Researcher: The target is a response regulatory domain-containing protein from Fusobacteriota.

Target sequence: MKKILIIDDDDNIRRLLKSTLAGIAEVYEADFGKLGFNIFREESPDMILLDIMLPDTSGVELLQKIRDEDMDVKVVMITAYETIKSVIEIMNLKISGYITKPFIVRDVRQKISKLLES

Starting minibinder: MKKKAVLEQLLELLSEAKSEKEVDFVVVLLRLLAKFFSKDEFKEHFGEYVVRRKKKKKLTKKQQKIIREAYEKVIEQMEKQEEKAQ

Co-folded model of the target and the binder:
């Protein structure tokens, strides 16, 4: 079964995403960046759903640290702002996609399912 | 030139920001993007944006303060990185 790590400091968002992914992945959760990074190293997830605004770091900085160790893990960024796409592109950081807030649960489930199979 | 266009997009978002949360978010993105500019490049492009923006539509005193403070934060970051490289 695929492993997905959700890194987002919003309890309601994490709960919603966990429910959305029920039946398609084993879900791990972190509510701040350092914990998320530790779980990434411990559990070697197949995918990370990564919020940009974390209490201890930015999600973009955390993505950089992840890519320093693992170029293959699929990362999907969670953002309220489309401009983040351009910033990530300039930083030459590999990602699998974006989830824009606010999101529709069915659209997220379909997107994540497709990305896990590729 | 692509990084210049992204910088201008971020500066426009900053100019039009309506909340402290939006300002803080854009400043985070500016600080990350700034790592890909020299200090001279950043100053030049920032100055060009401010001149163009004033020609289109006047900035309020609040907007000017927000833009100035963001500039200072990025320049301070660049100067600290120069000190580490020595």
């Amino acid at each position: 079964m695929k492993k997905i790590l959700i890194i987002d400091d919003d309890d309601n968002i994490r709960r919603l995403l966990k429910s959305t992914l029920a039946g398609i992945a084993e879900v791990y959760e972190a509510d701040f960046g350092k914990l998320g990074f530790n779980i990434f190293r411990e559990e070697s997830p197949d995918m990370i759903l990564l919020d940009i605004m974390l209490p201890d770091t930015s999600g973009v900085e955390l993505l950089q640290k992840i890519r320093d160790e693992d170029m293959d893990v699929k990362v999907v960024m969670i953002t309220a702002y489309e401009t983040i796409k351009s910033v990530i592109e300039i930083m030459n950081l590999k990602i699998s996609g974006y989830i824009t807030k606010p999101f529709i649960v069915r659209d997220v489930r379909q997107k994540i399912s497709k990305l896990l199979e590729s | 030139m692509k990084k210049k266009a992204v910088l201008e997009q971020l500066l426009e978002l900053l100019s039009e920001a309506k909340s402290e949360k939006e300002v803080d978010f854009v400043v985070v993105l500016l600080r990350l993007l700034a790592k890909f500019f020299s200090k001279d490049e950043f100053k030049e492009h920032f100055g060009e944006y401010v001149v163009r923006r004033k020609k289109k539509k006047k900035l309020t005193k609040k907007q000017q303060k927000i833009i100035r403070e963001a500039y200072e934060k990025v320049i301070e970051q660049m100067e600290k990185q120069e000190e580490k490289a020595q």

Modeller: All structures and effects here are computed, and none is measured experimentally.

Researcher: What happens with L10N in the binder's first helix, plus F25M and F36A in its second?

Modeller: Predicted affinity is essentially unchanged, so the starting design stays the reference. N10 only grazes target T83, M25 trades target M53 for I84, and the small A36 loses target M91. New polar contacts may compensate: binder Q9 hydrogen-bonds to target S86, and binder R31 forms a salt bridge with target E61.

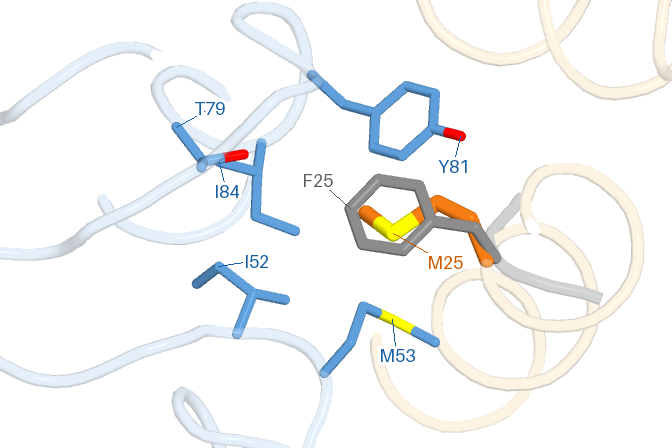
F25M near target I52, M53, Y81 and I84, with the old side chain gray, the new one orange and target residues blue. Only one of the repeated predictions is pictured each time, with dashes for its possible hydrogen bonds; the text counts only contacts that most of the models share.

Researcher: And K3R near the N-terminus, with L32A and L33F in helix 2?

Modeller: The predicted effect is negative, and the binder cannot be placed reliably. L32 originally rests against target V60 and E61, and L33 against target I90. Shrinking one while enlarging its neighbour may spoil the fit.

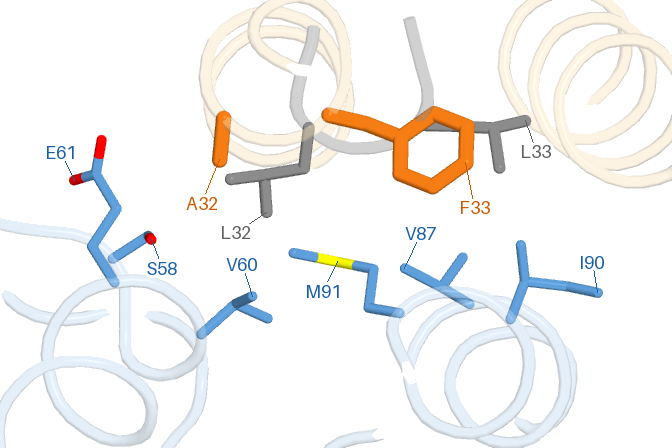
L32A and L33F near target V60, E61, I90 and M91.

Researcher: What about K2R in the N-terminal loop, with F25M and L29A in helix 2?

Modeller: Computed binding holds steady. R2 gains a salt bridge with target E89, and M25 keeps the ring's partners while adding target I84. This may offset A29, which hardly reaches I84, the leucine's partner.

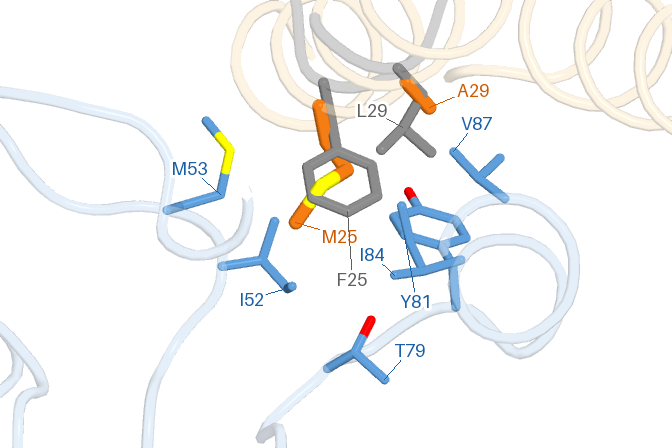
F25M and L29A near target I52, M53, Y81, I84 and V87.

Researcher: How do K21R and L29I, both in helix 2, fare?

Modeller: Predicted affinity increases sharply, and this candidate becomes the reference. K21 has no stable partner, whereas R21 forms a salt bridge with target D9, lies against target M53 and hydrogen-bonds to its backbone. Branched I29 extends from target I84 to V60 and V87, apparently suiting that hydrophobic patch. Either swap, or both, could be responsible.

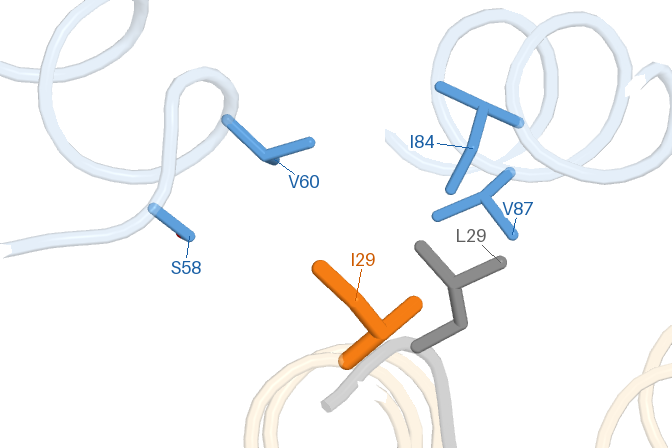
L29I near target S58, V60, I84 and V87.

Researcher: What do F25L and L33M do in that helix?

Modeller: Computed binding goes down steeply. F25 spans target I52, M53, S58, Y81 and I84, but leucine keeps only M53 and Y81. M33 still meets target I90, while binder I29 loses target V60. Reduced hydrophobic coverage is a plausible cause.

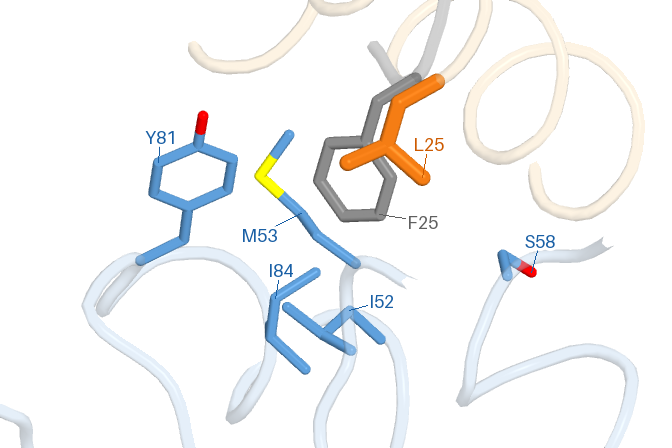
F25L near target I52, M53, S58, Y81 and I84.

Researcher: Next, Q9T in helix 1 with R21N and F25W?

Modeller: This candidate is predicted to impair binding greatly, and its placement is uncertain. Shorter side chains may forfeit Q9's hydrogen bond to target T83 and R21's salt bridge, while tryptophan may crowd the site F25 fills.

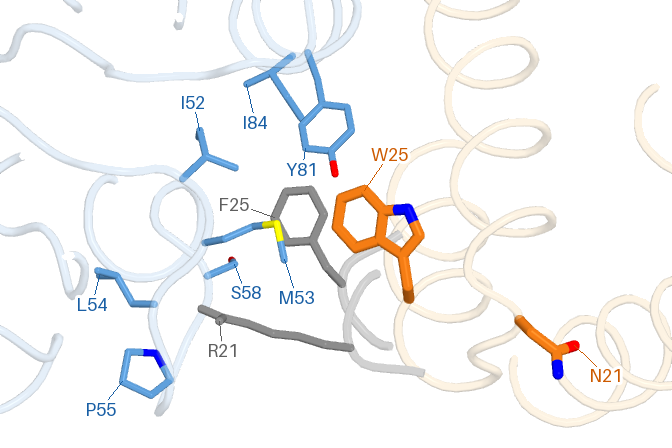
F25W and R21N laid onto the reference pose, near target I52, M53, P55 and Y81.

Researcher: And R21V with L33I?

Modeller: Predicted affinity decreases. Valine's side chain can form neither the salt bridge to target D9 nor the hydrogen bond to target M53. I33 adds target M91 to its I90 contact, but binder F36 loses I90 and binder I29 loses target I84.

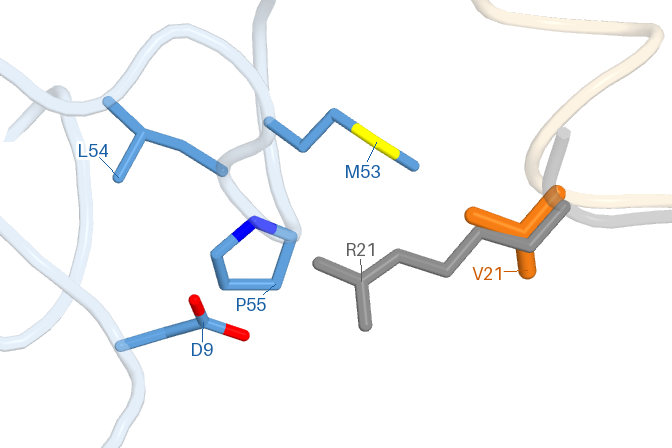
R21V near target D9, M53, L54 and P55.

Researcher: What about L10F in helix 1 and V26F in helix 2?

Modeller: The predicted effect is neutral, so neither is kept. F10 adds target I84 to the leucine's partners, T83 and V87, and F26 reaches target Y81, which valine does not. Binder Q9 loses its hydrogen bond to T83, perhaps cancelling the gains.

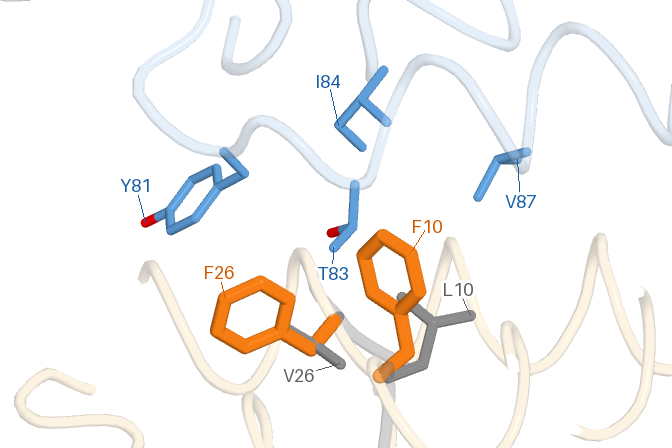
L10F and V26F near target Y81, T83, I84 and V87.

Researcher: Suppose V26F comes with F36Y, and R68N in helix 4?

Modeller: Computed binding goes up, making this the reference. F26 again meets the ring of target Y81, Y36 keeps the phenylalanine's contacts with target I90 and M91, and position 68 stays off the interface. Binder L13 replaces L10 against target T83. The aromatic contact may help, though no swap is isolated.

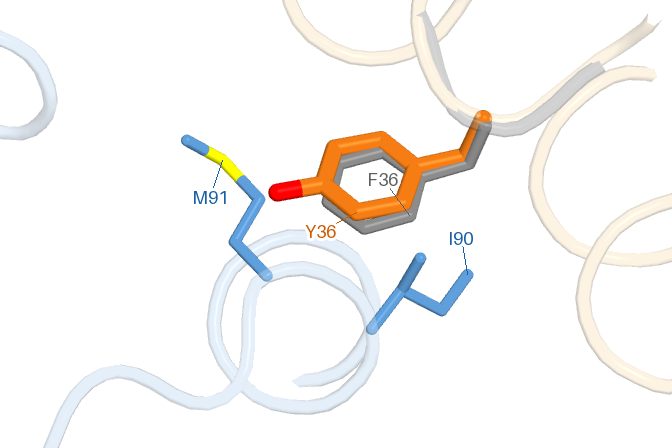
F36Y near target I90 and M91.

Researcher: How about Q9L and L13D in helix 1, with L59F in a loop?

Modeller: The predicted effect is positive, and all three carry forward in the new reference. L9 lies against target T83 without glutamine's hydrogen bond, while D13 supplies one in place of a nonpolar contact. Threonine, with its methyl and hydroxyl, plausibly suits this pairing. F59 has no stable partner, but binder L10 regains T83 and binder E22 meets target Y81.

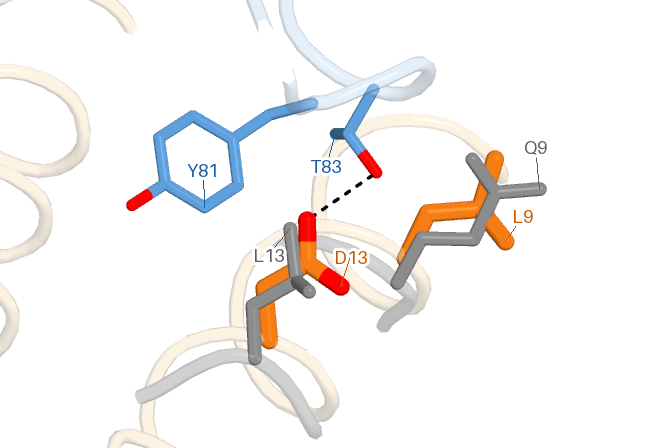
L13D and Q9L near target Y81 and T83.

Researcher: What follows from A5K and L7V in helix 1?

Modeller: Predicted affinity decreases substantially. Neither position holds the target before or after, yet binder V6 loses target V87 and binder E22 loses target Y81. The cause may be indirect, perhaps a shifted helix.

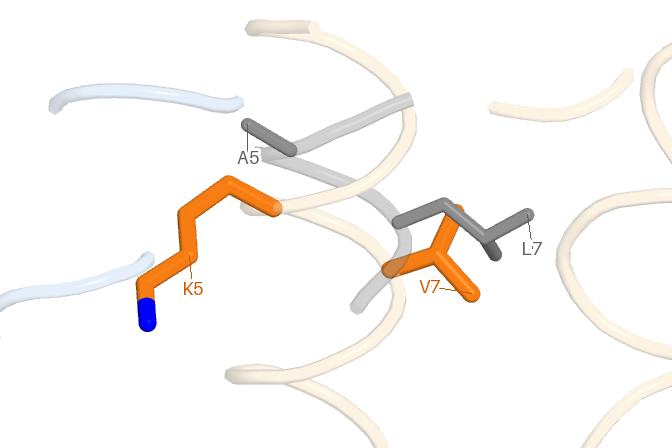
A5K and L7V, with no target residue close enough to draw.

Researcher: And S15V in helix 1, with F25L and V28H in helix 2?

Modeller: Computed binding hardly moves, and the reference stands. L25 gives up target S58 and I84, and binder R21 loses its hydrogen bond to target M53. However, H28 hydrogen-bonds to target S58 and E61, which valine only brushes, possibly making up the loss. Position 15 stays out of contact.

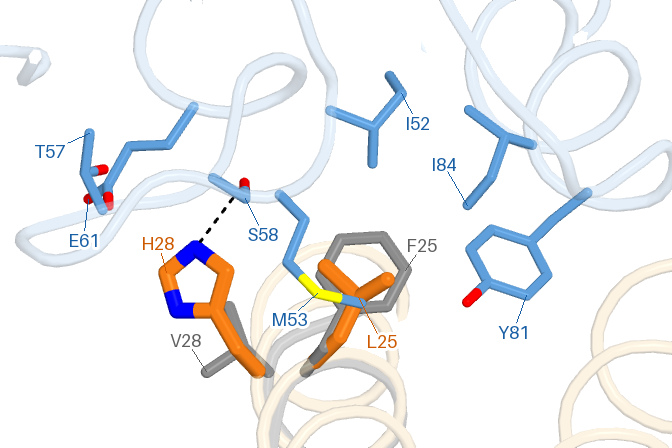
F25L and V28H near target M53, S58, E61, Y81 and I84.

Researcher: What if F25L and V28H come with I29L instead?

Modeller: That is predicted to impair binding. L25 sheds the same contacts, H28 keeps its hydrogen bond to target S58 but not E61, and L29 misses target V87. The comparison suggests isoleucine fits better, although S15V is also absent.

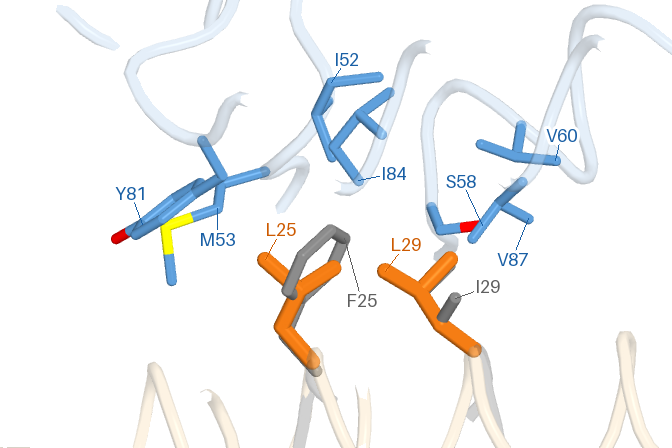
F25L and I29L near target M53, V60, Y81, I84 and V87.

Researcher: What about L10F and L11A in helix 1, with S19T in the following loop?

Modeller: The predicted effect is strongly negative. F10 touches target T83 just as leucine does, and the other two positions have no lasting target partner. Elsewhere, binder V6, E22 and I29 lose target V87, Y81 and I84 respectively, suggesting a change in seating.

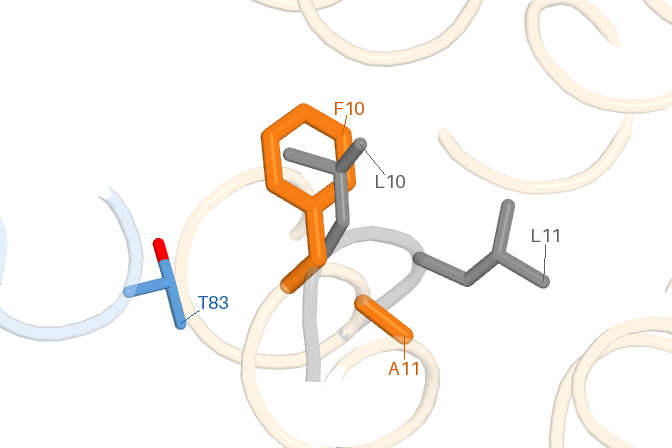
L10F and L11A near target T83.

Researcher: And L10F with K2L?

Modeller: Computed binding goes down markedly. L2 loses lysine's faint contact with target I90, F10 only skims target T83 and V87, and binder E22 leaves target Y81. The ring may fit poorly in this reference, though it is tolerated earlier alongside V26F.

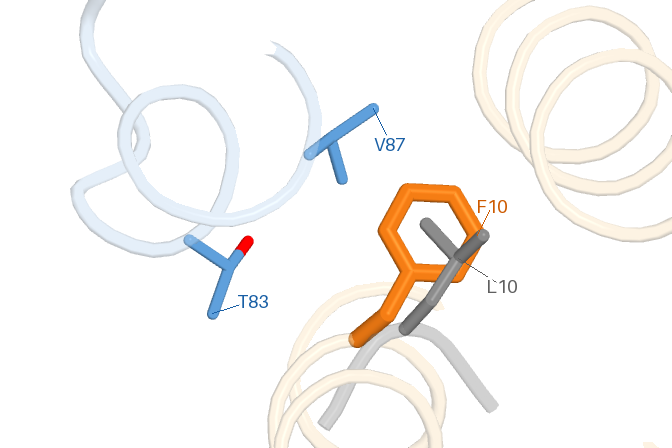
L10F near target T83 and V87.

Researcher: How do K2E, V6P and V28A fare?

Modeller: They are predicted to impair binding severely. P6 keeps target S86 and I90 but loses V87, and proline, lacking a backbone NH, may distort helix 1. E2 and A28 lose their predecessors' light contacts, and binder E22 again leaves target Y81.

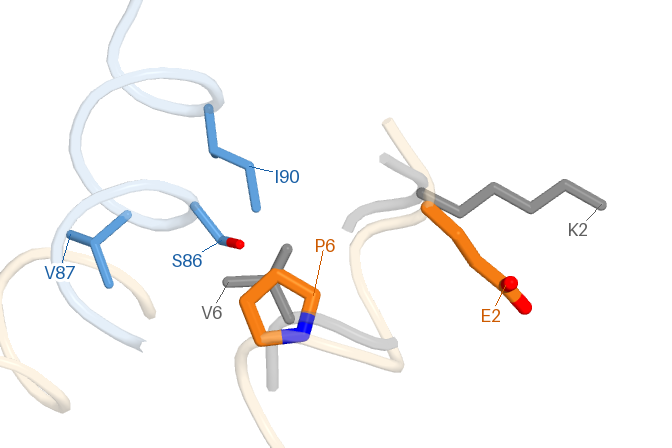
V6P and K2E near target S86, V87 and I90.

Researcher: What about L9I, R21L and Y36L?

Modeller: Predicted affinity decreases heavily. Uncharged L21 loses both target D9 and M53, and I9 scarcely reaches target T83, while L36 retains target I90 and M91. Losing arginine's polar anchor probably contributes.

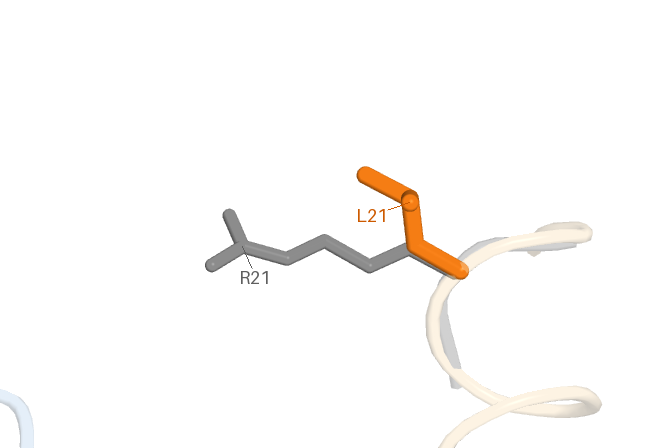
R21L, with the old binder laid onto the new pose and no target residue close enough to draw.

Researcher: And L10Y with E82A in helix 4?

Modeller: The predicted effect is negative and large. Y10 adds target I84 and V87 to T83, and position 82 stays away from the target. These contacts do not explain the drop.

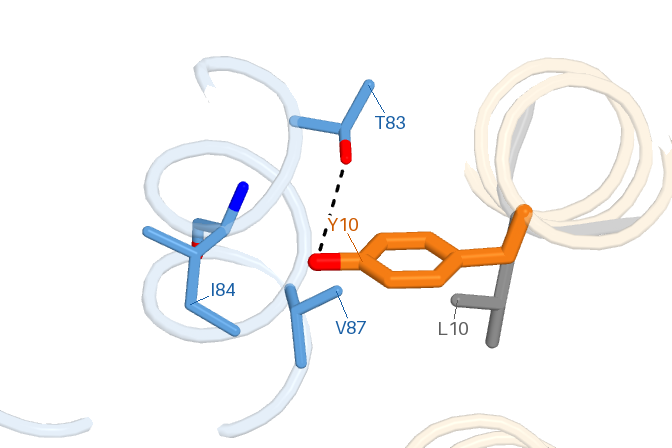
L10Y near target T83, I84 and V87.

Researcher: Which design is best overall?

Modeller: The reference carrying Q9L, L13D, K21R, V26F, L29I, F36Y, L59F and R68N. Its predicted binding is far better than the starting design's, and its interface is modelled with confidence.

Final sequence: MKKKAVLELLLEDLSEAKSEREVDFFVVILRLLAKYFSKDEFKEHFGEYVVRRKKKKKFTKKQQKIINEAYEKVIEQMEKQEEKAQ

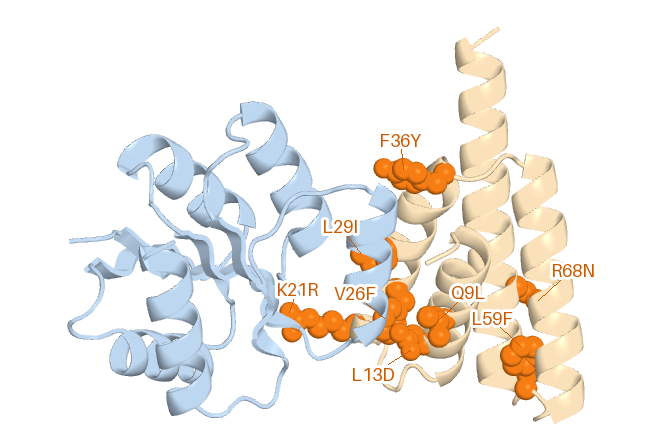
The final complex, with the target pale blue, the binder pale orange and side chains that differ from the start as orange spheres.

Researcher: What does this target want from a binder?

Modeller: The predictions favor a hydrophobic face on helix 2, edged with polar anchors. Binder F25 covers the target's I52, M53, Y81 and I84, branched I29 fits target V60, I84 and V87, and binder L32, L33 and Y36 cover the stretch from target V60 to I90 and M91. At the edge, they favor arginine at binder position 21 for target D9 and the M53 backbone, with binder E22 and aromatic F26 against target Y81. On helix 1, small hydrophobic V6 meets target S86, V87 and I90, while L9, L10 and the hydrogen-bonding D13 surround target T83.

Because the swaps come in groups, the cautions are inferences. The predictions argue against short or nonpolar replacements for R21, leucine at 25 without compensating contacts, proline in helix 1, and aromatic rings at 10 in the final design. They also discourage treating helix 1 positions as free to change merely because they do not touch the target.